Interviewer: The target, an SseB family protein from Alphaproteobacteria, is: MLRRTLLISALAAAATPALAQTPPSTLQPIEPRSALERAFLAAYRSEAMRPAFREEFLESSVLLVTASSARDAPPRLTPVPGGQTAMIFTTAALLERRLGPATPRVAMNGRAALMRVRENHVVINVGYEPMLVLDSEGISGFLGIPPSPNAAGPAQ

The starting minibinder, 71 residues long, is: MSWDDKNKFHKIPKKQYEEIVKYVAEQLKKKKDDDDEDDPWKELKLLLKKIFEEAMKEKKKRKEEKKKKKQ

Modelled complex:
Amino acid sequence: MLRRTLLISALAAAATPALAQTPPSTLQPIEPRSALERAFLAAYRSEAMRPAFREEFLESSVLLVTASSARDAPPRLTPVPGGQTAMIFTTAALLERRLGPATPRVAMNGRAALMRVRENHVVINVGYEPMLVLDSEGISGFLGIPPSPNAAGPAQ
Amino acid sequence: MSWDDKNKFHKIPKKQYEEIVKYVAEQLKKKKDDDDEDDPWKELKLLLKKIFEEAMKEKKKRKEEKKKKKQ
């Protein structure tokens, strides 16, 4: 399934400068808009709900923040202690509220998104309460696969 | 290995998050001294830096506690 309908040209108008303004004073709560976000909140509150969240995430459409609006754009990677991190949002509403509506992104299921960024860290729903932080080993564990041989080393 | 063993939701206590946000706001006020003063992503980069600093600190603490418990 190709989501070619995300019009790349319309997003160049750059609401991005909104990120340079006042940061919020607290983490933003998530008002869930989907089954995935309800599962995310449930897994935050109870470890027993984490397997169900994992299944829902891997099969649901999520948004991977990309470096540009180009069709083949790589994930946007931000330097952090221990390597680099990608960003994933569970819905467009969360992404757009946090980063602005012009932020480059690509939609794909969560399995594909994690596979694409697996050599790095990832933060899911950054700026919200809750958020999920995974390192490369954690991504592999979430996917149920062996660690990547080319993963960025811890704190090296 | 299970993702549950290695992948905890990173809970930032409310007070700690408020300190992170204050730090970020203070750094943004220092635009004149920053080489990236026109970077629209500056706030996010600082936030991610602090989040991962806390996550790595937490991971190190857990390793030390686990090693101590084995004795």

Where do they meet?

Designer: The binder's opening loop lies near target F40, Y44 and L132, and helix 1 runs past target S25 and L27. Helix 2 covers a largely nonpolar surface including target V80, M87, L99 and V123. All structures and binding changes here are computed, not measured.

Interviewer: What does W41Q+L44M do?

Designer: It is level with the start by the score. In a shifted pose, Q41 trades tryptophan's packing for hydrogen bonds to target R76 and the L99 backbone. M44 keeps leucine's partners, target M87, L99 and V126, and adds R98. Polar bonds may offset the lost ring.

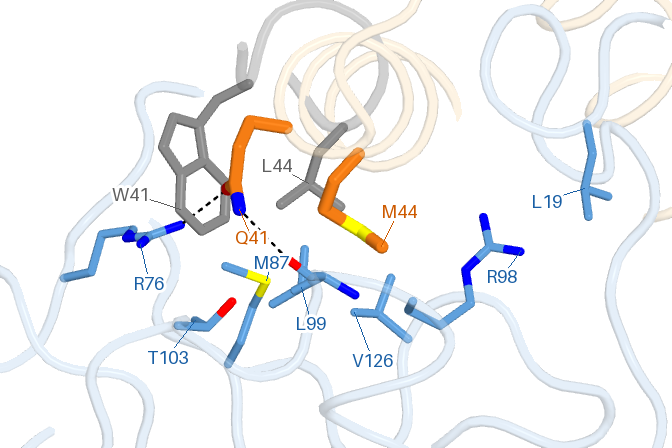
W41Q+L44M near target R76, M87 and L99, with old side chains gray, new ones orange and target residues blue. Dashes in these pictures mark polar contacts in a single prediction; the text goes by what most predictions agree on, which may be fewer bonds.

Interviewer: And Y17F+E18Q+L44K?

Designer: That is inferior by the score, and the binder cannot be placed reliably. Y17 originally rests against target L27, while E18 grazes S25 and T26. I suspect L44K, which brings a charge to a greasy patch, but three replacements share this result.

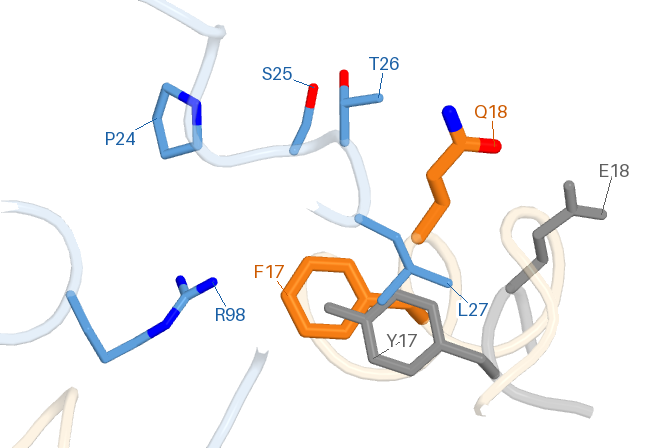
Y17F+E18Q beside target S25, T26 and L27.

Interviewer: What about K14P, in helix 1?

Designer: The score is essentially unchanged. Neither lysine nor proline holds a lasting contact with the target here, so there is little to lose.

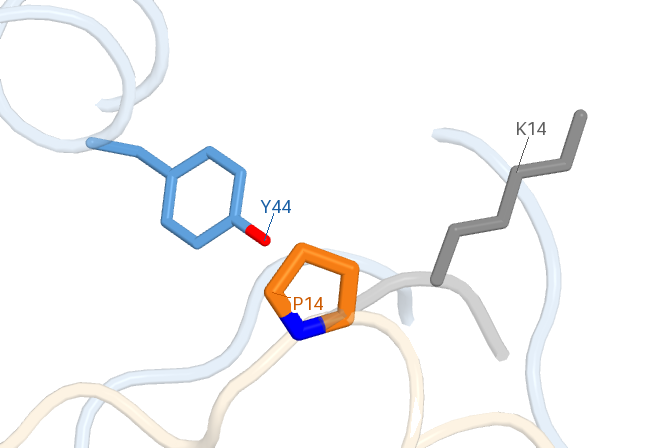
K14P near target Y44, with the old binder superimposed on the new pose.

Interviewer: How does L44V+I51M+E53D fare?

Designer: It is far inferior by the score, with no dependable pose. The original residues touch the target's M87 patch, M131 and P81, respectively. Valine is shorter than leucine, and both it and aspartate suit helices poorly, so helix 2 may suffer, though the cause isn't isolated.

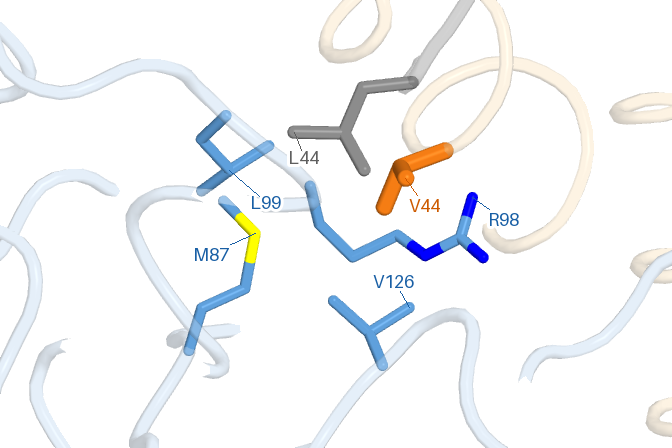
L44V with target M87, R98, L99 and V126.

Interviewer: Next comes M1Q+F9L+E18Y.

Designer: It roughly ties with the start. F9 nestles among target F40, A43, R50, F53 and L132, whereas none of the new residues keeps a stable contact. The pose moves, and binder E43 loses its salt bridge to target R98. The contacts don't explain why this costs so little.

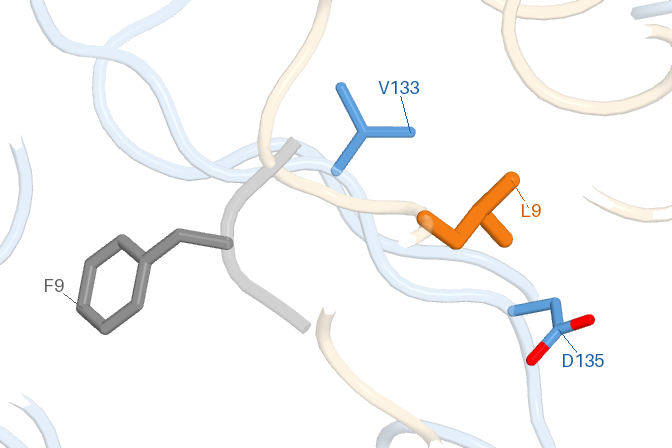
F9L near target V133 and D135, with the old binder overlaid on the new pose.

Interviewer: And K6A alone?

Designer: No real difference by the score. This loop position stays clear of the target with either side chain, so the start remains the best design so far.

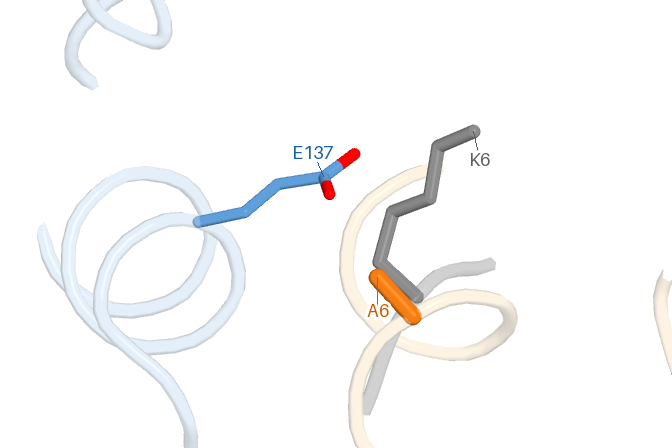
K6A near target E137.

Interviewer: What happens with K11Y?

Designer: It is superior by the score and is carried forward. Both lysine and tyrosine lie against target Y44, but the pose shifts. An aromatic ring plausibly offers that neighbor a broader surface than a flexible, charged chain does. Being the only replacement, it earns the credit.

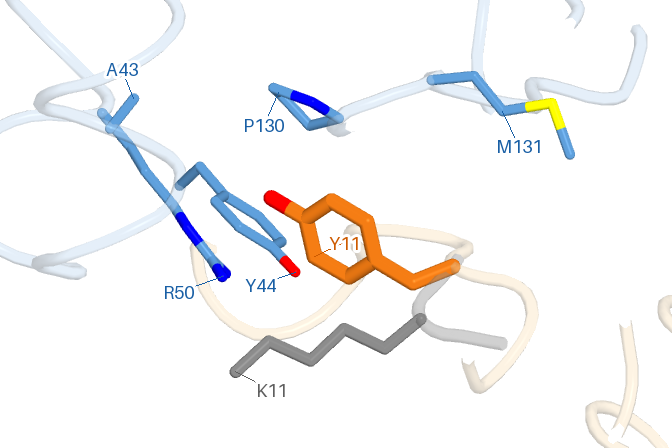
K11Y among target A43, Y44, R50, P130 and M131.

Interviewer: Then S2K+W41E?

Designer: That scores on a par with the K11Y design. Position 2 stays unengaged. E41 gives up packing against target R76, L99 and T103 for a salt bridge with R76, while binder Y11 picks up target F40. As with glutamine, pairing with the arginine seems a fair exchange.

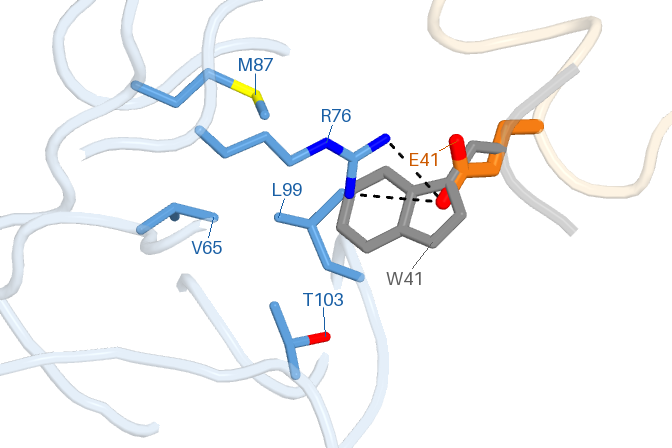
W41E with target R76, L99 and T103.

Interviewer: What does F52M change?

Designer: Very little, by the score. Methionine retains target V80, H121 and V133 but lets go of T85 and V123, and binder A55 now meets V133. This site apparently accepts a nonpolar side chain without a ring.

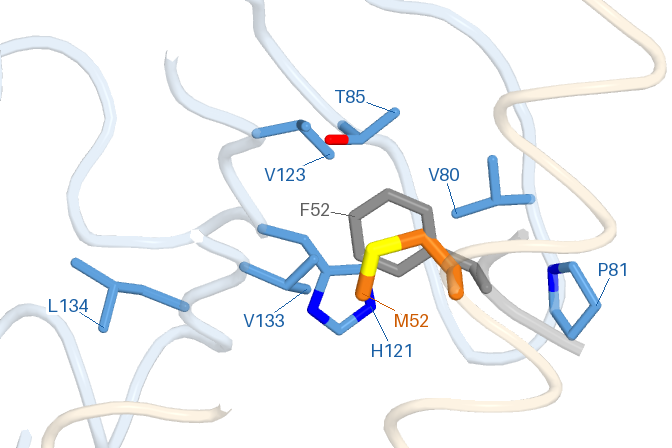
F52M with target V80, T85, H121, V123 and V133.

Interviewer: How about E43F+K60R?

Designer: Superior by the score, this pair becomes part of the best design so far. F43 forfeits the salt bridge to target R98 and lies against T22 and P23; aromatic rings often stack well on proline. Binder Y11 also gains target M131, while binder L44 loses L99. Position 60 makes no firm contact either way, so F43 is the likelier contributor, though it isn't tested alone.

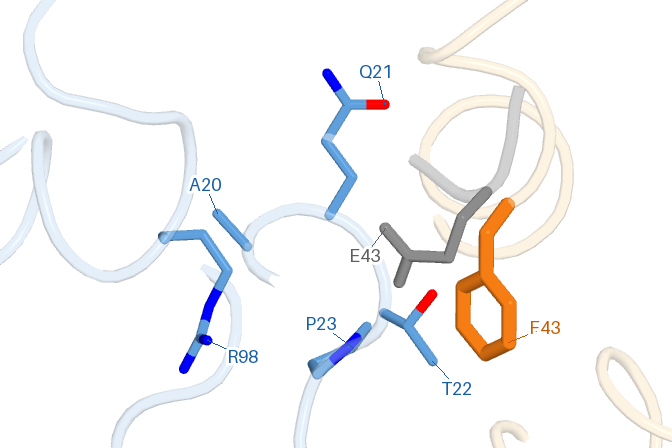
E43F with target T22, P23 and R98.

Interviewer: And W3F+K49L+I51V?

Designer: The result is inferior by the score. W3 spans target R50, P51, R54 and F142, but phenylalanine keeps only P51. L49 settles against target P81, and V51 still reaches M131. The pose shifts, breaking binder H10's backbone hydrogen bond to target V133 and bringing binder K6 near the likewise positive target R54. Any of these changes could matter.

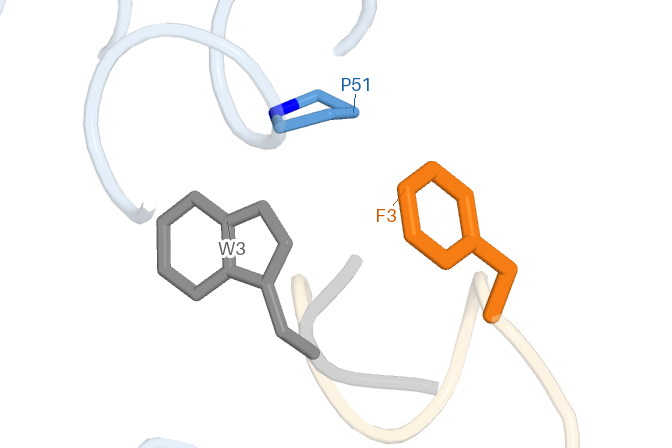
W3F beside target P51, with the old binder laid over the new pose.

Interviewer: What about Y11G+F52M?

Designer: By the score it is far inferior. Glycine abandons tyrosine's contacts with target Y44, P130, M131 and L132, and the backbone bond to target V133 disappears. M52 behaves as before. Since F52M alone was neutral in an earlier design, losing the tyrosine is the probable cause.

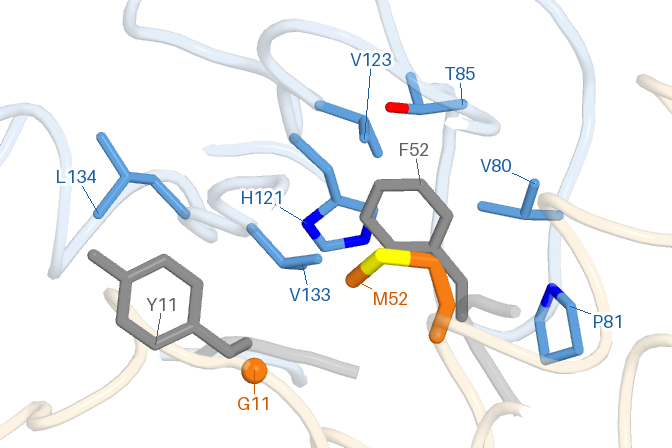
Y11G+F52M, with target V80, H121 and V133 drawn.

Interviewer: The next step is F9G+H10I+P13T.

Designer: That proves superior by the score, and all three are kept. G9 merely brushes the target, giving up phenylalanine's packing with R50, F53 and L132. I10 preserves the backbone bond to target V133, and T13 skims target L27 and Y44. Binder I12 gains a backbone bond to target M131, and binder Y11 trades M131 for R50. Perhaps removing a bulky ring and a proline, which cannot donate a backbone hydrogen bond, lets the loop align with the target's strand.

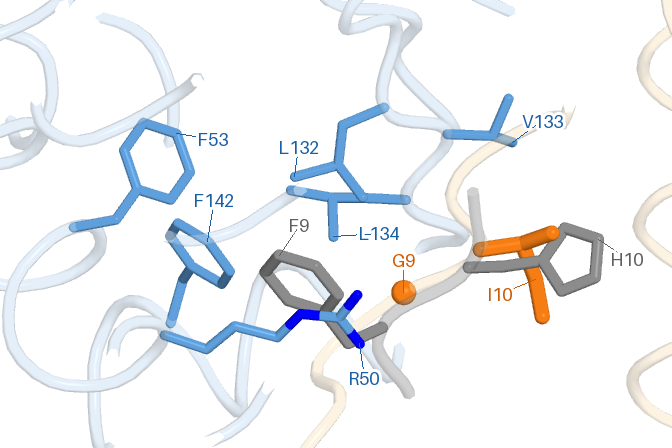
F9G+H10I with target R50, F53, L132 and V133.

Interviewer: What comes of K14P+F52V?

Designer: It is superior by the score and becomes the best design so far. Where lysine only grazed the target, P14 rests on L27. V52 holds target V80, T85 and H121 but releases V123 and V133. Binder L48 now reaches target M87 and V123, and binder M56 moves from P81 to H121, suggesting that helix 2 reseats around the smaller residue. K14P was neutral earlier, but the neighboring loop has since changed, so I can't divide the credit.

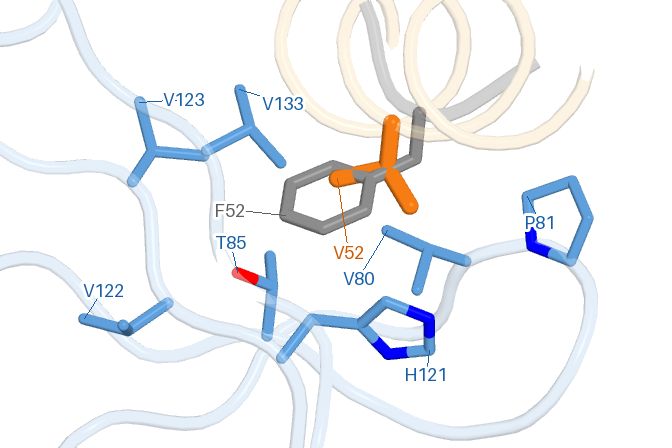
F52V with target V80, T85, H121 and V123.

Interviewer: And D4N+P40A?

Designer: The score hardly moves. Position 4 remains free of the target. A40 adds a contact with target L19 that proline lacked, evidently with little effect.

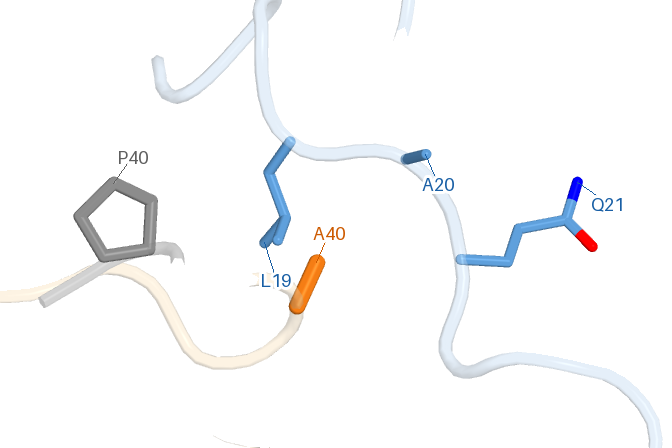
P40A near target L19, with the old binder superimposed on the new pose.

Interviewer: How does K8P+K22R do?

Designer: It is about even by the score. Unlike lysine, P8 sits against target G138, G141 and F142, and binder N7 meets target R50. Position 22 stays unengaged. The contacts don't reveal why the extra packing brings no gain.

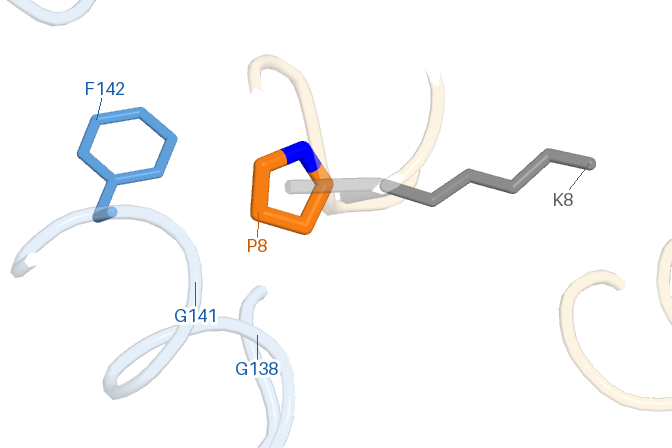
K8P with target G138, G141 and F142.

Interviewer: What about Y17R+K45R?

Designer: That comes out inferior by the score. Y17 covers target T26, L27, G127 and M131. Arginine keeps L27 and M131, adding a hydrogen bond to the L27 backbone and a salt bridge with E129. R45 stays on target T78, without lysine's close approach to the positive R76. However, binder Y11, P14 and V52 lose target P130, L27 and T85, respectively, despite new contacts nearby. Exposed polar bonds compete with water and may not repay that disturbance.

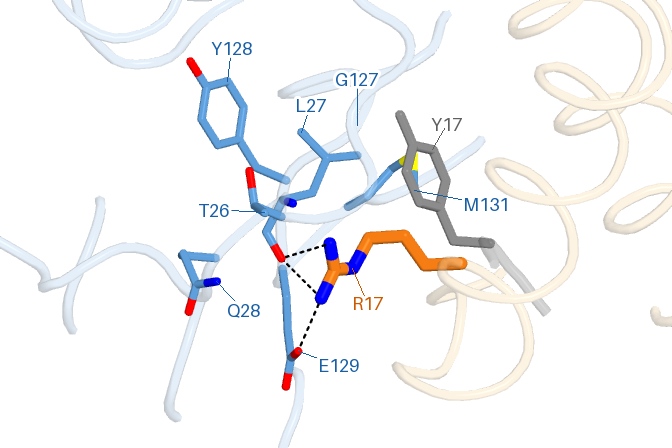
Y17R with target T26, L27, E129 and M131.

Interviewer: Which design is best overall?

Designer: The one carrying F9G+H10I+K11Y+P13T+K14P+E43F+F52V+K60R. It is far superior to the start by the score, and its predicted interface is confident.

Its sequence is: MSWDDKNKGIYITPKQYEEIVKYVAEQLKKKKDDDDEDDPWKFLKLLLKKIVEEAMKEKRKRKEEKKKKKQ

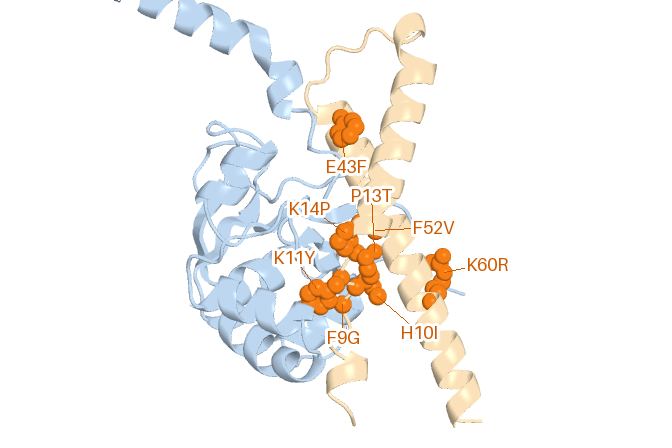
The whole final complex, with the target pale blue, the binder pale orange and side chains that differ from the start as orange spheres.

Interviewer: So what does this target want from a binder?

Designer: The predictions favor a tyrosine at binder position 11, against target F40, Y44, R50, P130 and L132, flanked by backbone bonds from positions 10 and 12 to target V133 and M131. Position 9 needs no large side chain. In helix 1, they favor P14 and Y17 over target L27.

Helix 2 does best with a nonpolar face: F43 on target P23, leucines at 44 and 48 around target M87, I51 on target M131, and a compact valine at 52, where methionine can also stand in for phenylalanine. Position 41 tolerates polar partners for target R76, and binder K59 and K63 pair with the target's acidic D135 and E137 region.

Above all, the predictions argue against stripping the side chain from position 11. More tentatively, since these replacements came in groups, avoid lysine or valine at 44, shrinking W3 or replacing Y17.